# Designing a minibinder for an Actinoplanes SH3 domain-containing protein

The target is an SH3 domain-containing protein from Actinoplanes, and the site on it poses a familiar chemical problem. Oily and aromatic side chains lie among acidic groups and polar backbone. Covering the oily parts releases water favorably, but any polar group buried along the way needs a new partner. A binder has to do both jobs in one arrangement.

Target sequence, possibly a single domain of the protein: MRARTGAALAAITLATGGLVATTASPAAASCSHAHSFLDGYIGFISGTDAALRVGPHHTGTACRIVDRAYYGDAAQYHCYTSGSTYNGWSTWTWVYVPSLNKSGWVNDALLYGRGAVEEC

Starting binder, 78 residues: RKKRLKASFLKGLSPEDLNAVARIVLGRPVFFDLKTGELTPRPPDSDDYIEIKPADVDVDDAKDGAEALKAIRAAVKQ

Backbone model:
């Protein structure tokens, strides 16, 4: 008497490692971006605080923070470029912050007037 | 609406004085610390300070940052 064939069809899902060749653009992942003093205008940090970063990305490839500036600190705007999106802004300005004597990339959402007007 | 301030206007100022002039010209207050004699962008931790508002200072005729700074510091004594 062969009663009960539990045919457990074990569906072996092969995780075929489909190797998707992702061509990462160096510009999209880079924390090294050219800059020059093209805009001659001074503004200030308009957010509560702002990270100065070595590159214009806070996520994806989160570029290292050099220092932080705070609300009201003066910032000398040099030029802007595209980077990761923060608070709806994907443009970043290279600034010099006199109170820190340091420079770095700051997201334009954190800058008075949304940063530099000249693209790098 | 927003004012633009050129870096050349601020040439030769110390970091603290540059910040103070830039803030006043761009319509923001600065704070004179009565204990240190320094201008700061935020109130000092102590109560020994004077707030200097843009309306208290006439910088429109200043030819450079040094003249603007002089006007800002003169407002402390008023």
């Amino acid at each position: 008497m062969r009663a009960r064939t539990g045919a457990a069809l074990a569906a072996i899902t092969l995780a075929t490692g489909g190797l998707v060749a992702t061509t990462a653009s160096p510009a999209a992942a880079s924390c090294s971006h050219a800059h020059s003093f093209l805009d001659g205008y001074i503004g200030f940090i308009s957010g509560t605080d702002a990270a100065l970063r070595v590159g214009p990305h806070h996520t994806g490839t989160a570029c290292r923070i050099v220092d932080r500036a705070y609300y009201g600190d003066a910032a000398q705007y040099h030029c802007y470029t595209s980077g990761s999106t923060y608070n709806g802004w994907s443009t970043w300005t290279w600034v010099y912050v006199p109170s820190l004597n340091k420079s770095g990339w700051v997201n334009d959402a954190l800058l008075y007037g949304r940063g530099a007007v000249e693209e790098c | 609406r927003k004012k633009r301030l050129k870096a050349s206007f601020l040439k030769g100022l110390s970091p603290e004085d540059l910040n103070a002039v830039a803030r006043i010209v761009l319509g923001r207050p600065v704070f004179f610390d009565l204990k240190t004699g320094e201008l700061t962008p935020r109130p000092p931790d102590s109560d020994d300070y004077i707030e200097i508002k843009p309306a208290d200072v006439d910088v429109d005729d200043a030819k450079d940052g040094a003249e603007a700074l002089k006007a800002i510091r003169a407002a402390v004594k008023q």

All structures here are computed, and every change in binding reflects how a prediction model rates that variant's interface, with nothing measured. The starting binder has no reliably predicted position on the target. Each step applies one or more substitutions to the best design so far and is compared with it.

Step 1. What does L26V/R42A do, shortening a leucine in the binder's first helix and removing a loop arginine? Result: The variant scores below the start. Valine is a poorer helix former than leucine, and alanine gives up a positive charge, but neither design docks reliably enough to show whether either matters.

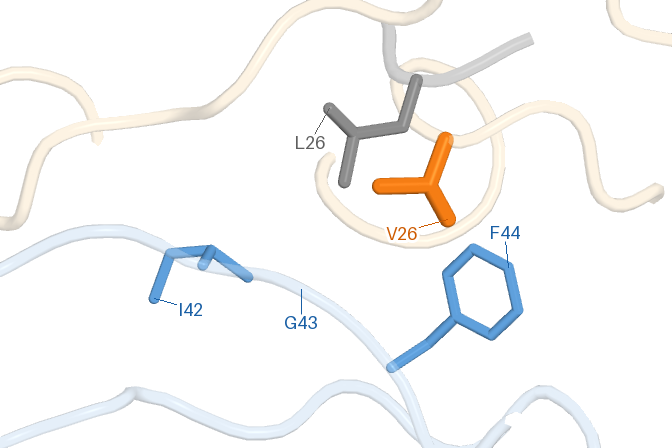
L26V near target I42, G43 and F44, with the old side chain in gray, the new one in orange and target residues in blue. Each close-up shows one of several predicted models, with close polar atoms joined by dashes; a bond that most other predictions lack is treated as absent in the text.

Step 2. How does R42A fare alongside a different partner, in K2N/R42A? Result: This pair is predicted to impair binding. Both substitutions remove positive charge from binder loops. The placement stays uncertain, and the cost cannot be assigned to either one.

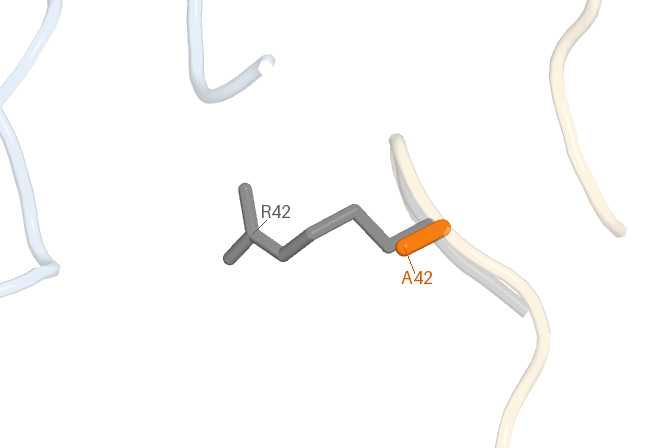
R42A, with the old binder overlaid on the new pose and no target residue close enough to draw.

Step 3. What happens when L18Q swaps an oily side chain for a polar one in the first helix? Result: The calculation rates it about level with the start, which stays in place. Glutamine suits a helix, but no dependable interface emerges against which to judge it.

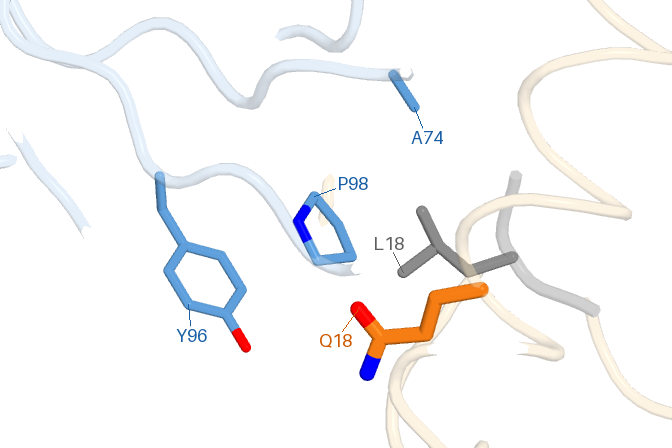
L18Q beside target A74, Y96 and P98.

Step 4. What about R4A/R42M, which replaces two loop arginines with nonpolar residues? Result: It is expected to be a weaker binder. Methionine keeps much of arginine's reach and alanine very little, while neither can form a salt bridge. With no settled pose, the explanation remains open.

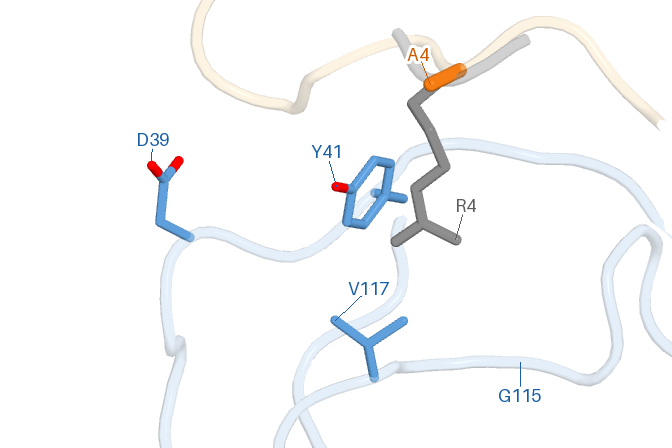
R4A with target D39, Y41, G115 and V117.

Step 5. How does the binder respond to K2T/A22M, with a shorter residue near its N-terminus and a longer one in the first helix? Result: The calculation disfavors the pair. Methionine offers more oily surface than alanine, but there are no trustworthy contacts to show where it would go.

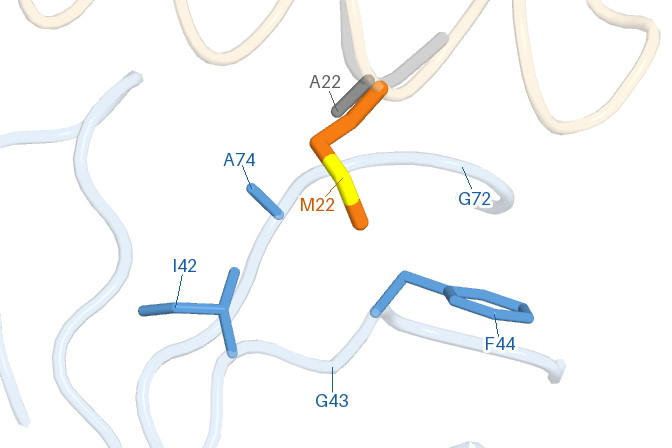
A22M near target I42, G43, F44, G72 and A74, with the old binder overlaid on the new pose.

Step 6. What is the effect of stiffening the N-terminal loop with K6P? Result: The proline variant scores below the start. Proline restricts the backbone and removes both its NH group and lysine's charge. The docking is too uncertain to tell these effects apart.

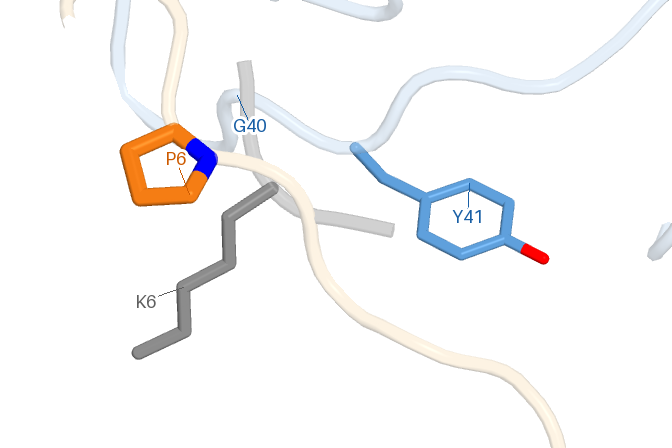
K6P next to target G40 and Y41.

Step 7. What if K6Q/A7K moves that positive charge one place along the loop? Result: Binding is predicted to weaken. Net charge is unchanged, though position 7 becomes much bulkier. Again, no reliable contacts account for the difference.

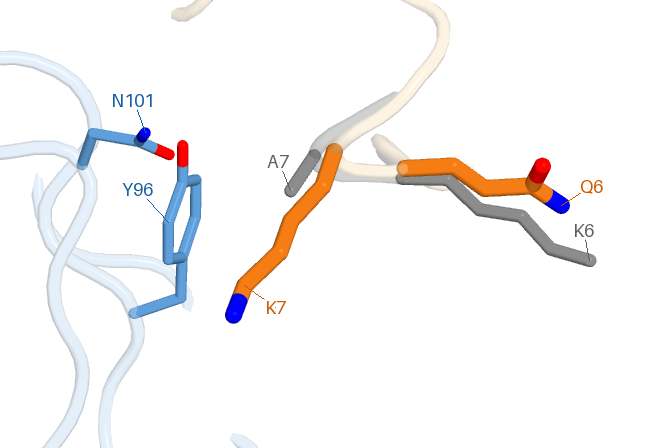
K6Q/A7K with target Y96 and N101, the old binder overlaid on the new pose.

Step 8. How does A22T, which adds a small polar side chain to the first helix, compare? Result: It is disfavored by the calculation. Threonine branches close to the backbone and generally fits helices less well than alanine. That could contribute, but the unresolved interface offers no evidence.

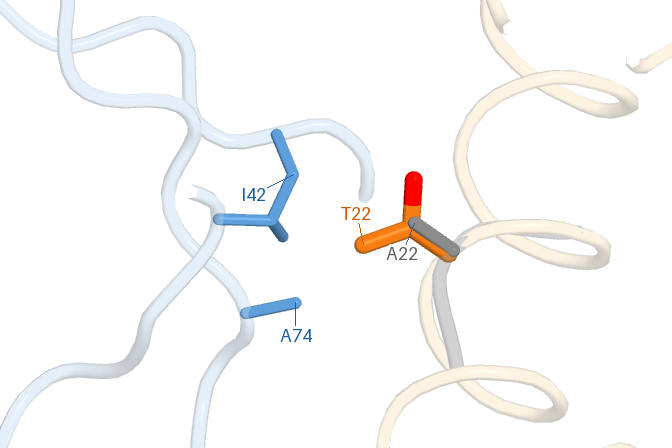
A22T near target I42 and A74, with the old binder overlaid on the new pose.

Step 9. What comes of the conservative pair K2R/L18V? Result: The variant is expected to bind more weakly. The loop keeps its charge and the helix position stays oily, though with less reach. The binder still lacks a well-defined placement, so the cause is unclear.

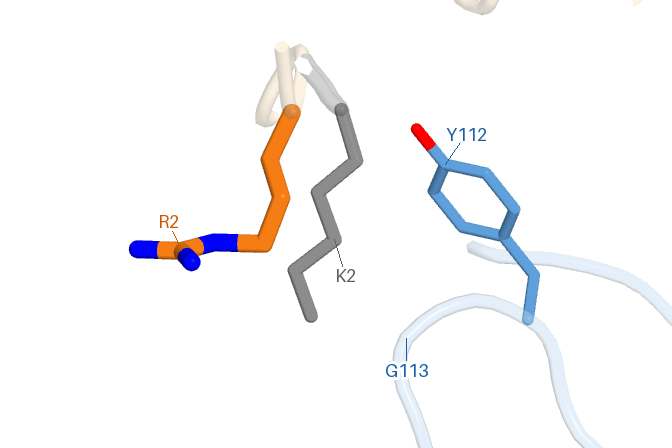
K2R beside target Y112 and G113.

Step 10. What does an aromatic ring do in the first helix, introduced by N19Y? Result: It scores below the start, which remains the best design so far. Tyrosine trades a compact amide for a broad ring and a hydroxyl, without producing a credible pose that could explain the drop.

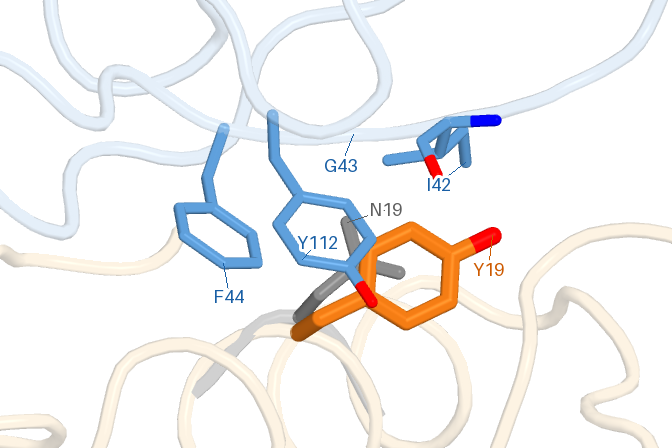
N19Y with target I42, G43, F44 and Y112, the old binder overlaid on the new pose.

Step 11. What happens when L5M/L26Y replaces two leucines, one in the N-terminal loop and one in the first helix? Result: The pair is predicted to improve binding and becomes the best design so far. A defined interface now appears. Binder M5 rests against target I42, and their backbones form a hydrogen bond. Binder Y26 lies against target I42, G43, F44 and Y112 and hydrogen-bonds to the I42 backbone. Tyrosine plausibly suits this patch because its ring covers nonpolar surface while its hydroxyl satisfies a polar strand group, something leucine cannot do. The substitutions arrive together, however, so neither can claim the gain alone.

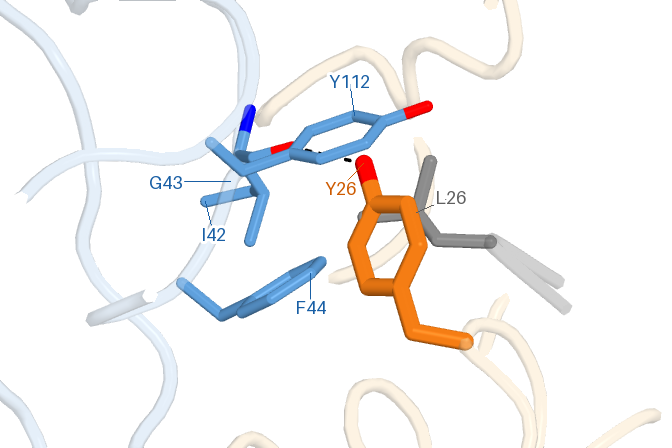
L26Y with target I42, G43, F44 and Y112.

Step 12. How does K6P behave on this new background? Result: It scores below the L5M/L26Y design. Binder K6 had been lying against target Y41, and with proline the whole pose becomes uncertain. Lysine's long carbon chain can cover an aromatic ring, whereas proline has less reach and may distort the backbone next to M5. Such a distortion could also fit the earlier K6P outcome.

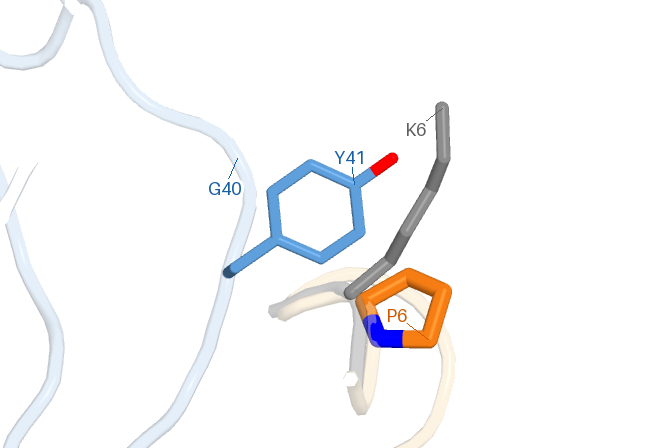
K6P beside target G40 and Y41.

Step 13. What if Y26E puts a carboxylate in place of the binder's new tyrosine? Result: The variant is expected to be a far weaker binder. The ring's packing and the hydrogen bond to target I42 give way to an unreliable placement. Glutamate probably fits poorly because it offers little nonpolar surface and its charge is costly to bury beside target F44 and Y112.

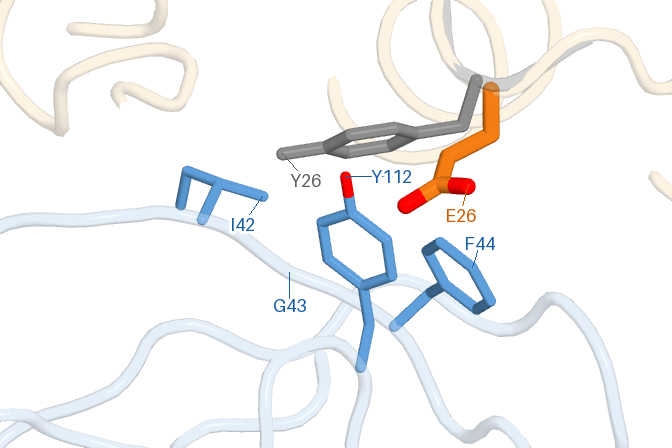
Y26E with target I42, G43, F44 and Y112, the variant overlaid on the earlier design's pose.

Step 14. How does R1K/R28K fare, exchanging two loop arginines for lysines? Result: The calculation disfavors it, and the binder no longer docks convincingly. Binder R1 only grazed target Y112, while R28 packed against target F44 and Y71 and hydrogen-bonded to Y71. Arginine's flat guanidinium group may suit those rings better than lysine's compact tip. That makes R28K the likelier cause, although it is not tested alone.

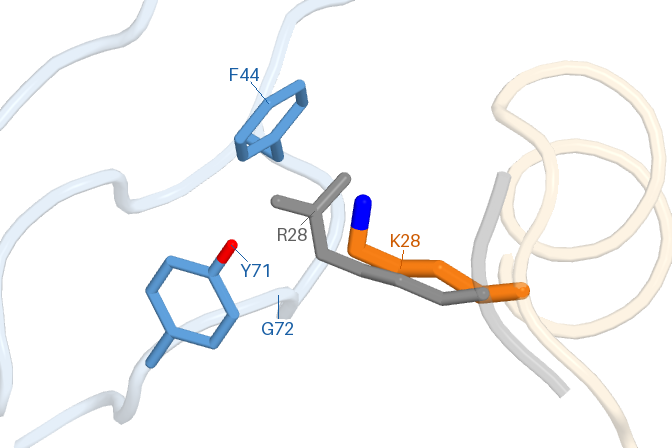
R28K near target F44, Y71 and G72.

Step 15. What does L18Q do now that the binder carries M5 and Y26? Result: It is predicted to improve binding and is carried forward. Leucine and glutamine both touch target P98, so the contacts do not explain the gain. Perhaps glutamine preserves the packing while its amide sits more comfortably in water. The same substitution was neutral in step 3, a reminder that an effect can depend on the rest of the design.

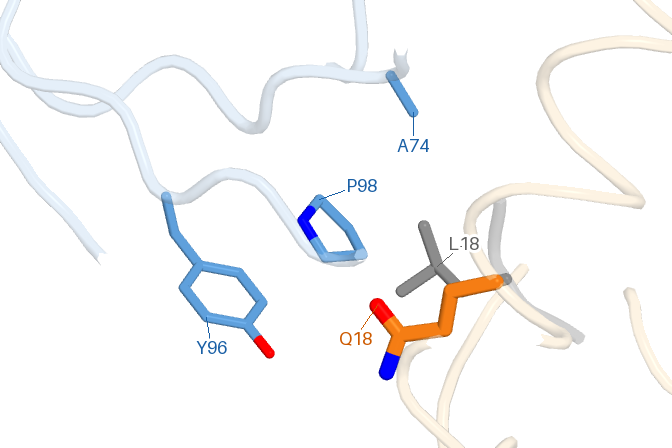
L18Q with target A74, Y96 and P98.

Step 16. What follows when Q18A trims that helix position to a methyl group? Result: The variant scores far below the best design so far. Where Q18 met target P98, there is now no dependable pose. Since both leucine and glutamine make that contact, the position seems to need enough length to reach the proline ring.

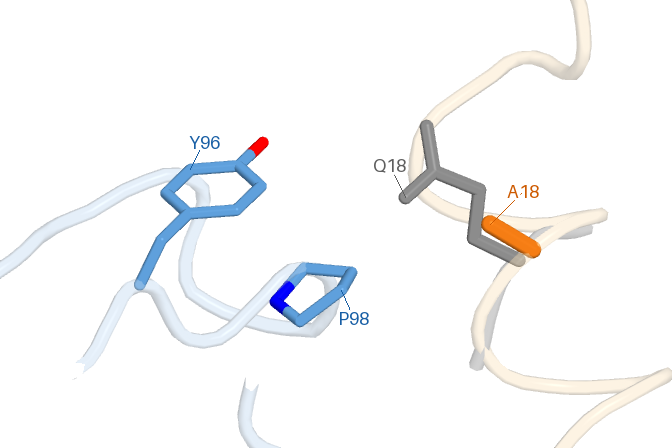
Q18A near target Y96 and P98.

Step 17. How does a small, uncharged residue serve at position 26, in Y26A? Result: It is predicted to impair binding severely. The modelled interface loses its definition once the ring and its hydrogen bond to target I42 are gone. Alanine adds no charge, so this suggests that the missing tyrosine also explains much of the Y26E outcome. M5 is present in both variants and is not enough to hold the pose.

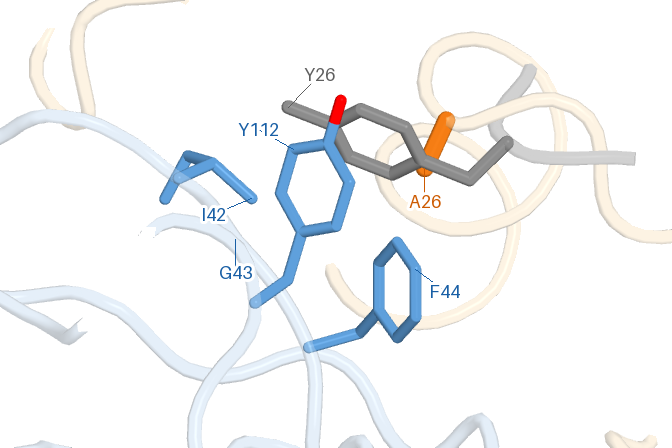
Y26A with target I42, G43, F44 and Y112.

Step 18. What happens when R23S replaces a long, charged side chain in the first helix with a short, polar one? Result: The variant is expected to be a much stronger binder and is kept. Binder R23 had formed a salt bridge with target D73, packed against G72 and hydrogen-bonded to its backbone. S23 only brushes G72. Elsewhere, binder R4 gains contact with target V117, P15 with target S99, and P41 with target G72. Binder M5 stops packing against target I42, and R28 loses its hydrogen bond to target Y71. One reading is that the bulky arginine, despite its attractive contacts, kept the binder from settling into a better overall fit.

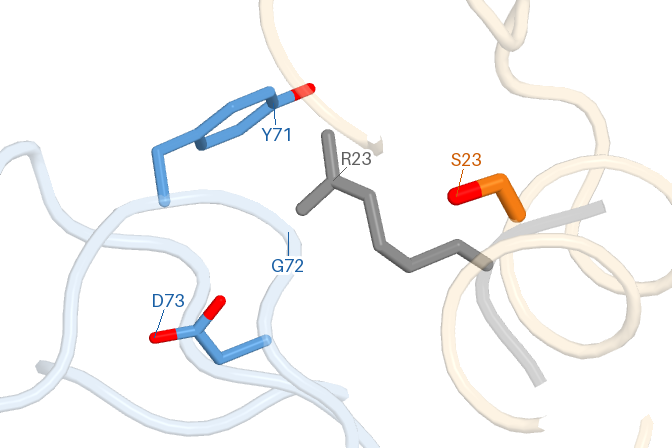
R23S beside target Y71, G72 and D73.

The best design overall is L5M/L18Q/R23S/L26Y, which scores far above the start and has a confidently predicted interface.

Final sequence: RKKRMKASFLKGLSPEDQNAVASIVYGRPVFFDLKTGELTPRPPDSDDYIEIKPADVDVDDAKDGAEALKAIRAAVKQ

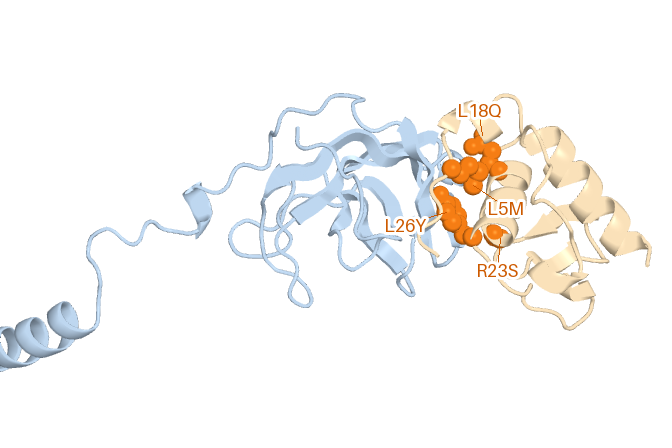
The final complex, with the target in pale blue, the binder in pale orange and side chains that differ from the start as orange spheres.

What does this target want from a binder? The predictions favor a tyrosine at binder position 26, packing against target I42, F44 and Y112 and hydrogen-bonding to the I42 backbone. They also favor an N-terminal loop that pairs with the target's strand, with backbone hydrogen bonds from binder M5 to target I42 and from binder A7 to target G40. Around these, binder K3 hydrogen-bonds through its backbone to target Y112, R4 forms a salt bridge with target D39, K6 covers target Y41, and L10 adds oily contact with target I42.

Along the first helix, the calculation prefers a side chain at position 18 that reaches target P98, with glutamine ahead of leucine, and a small serine over arginine at position 23. Binder P15 also meets target P98 and S99, while N19 hydrogen-bonds to the target A74 backbone. Two binder arginines lie against aromatic rings: R28 on target F44 and Y71, and R42 on target Y70 and Y71, with a salt bridge to target D73. Keeping both looks sensible, though neither is changed in isolation.

The predictions argue against alanine or glutamate at binder position 26, alanine at 18 and proline at 6. They also caution against keeping a side chain just because it makes a salt bridge, since the whole interface can be rated higher without it.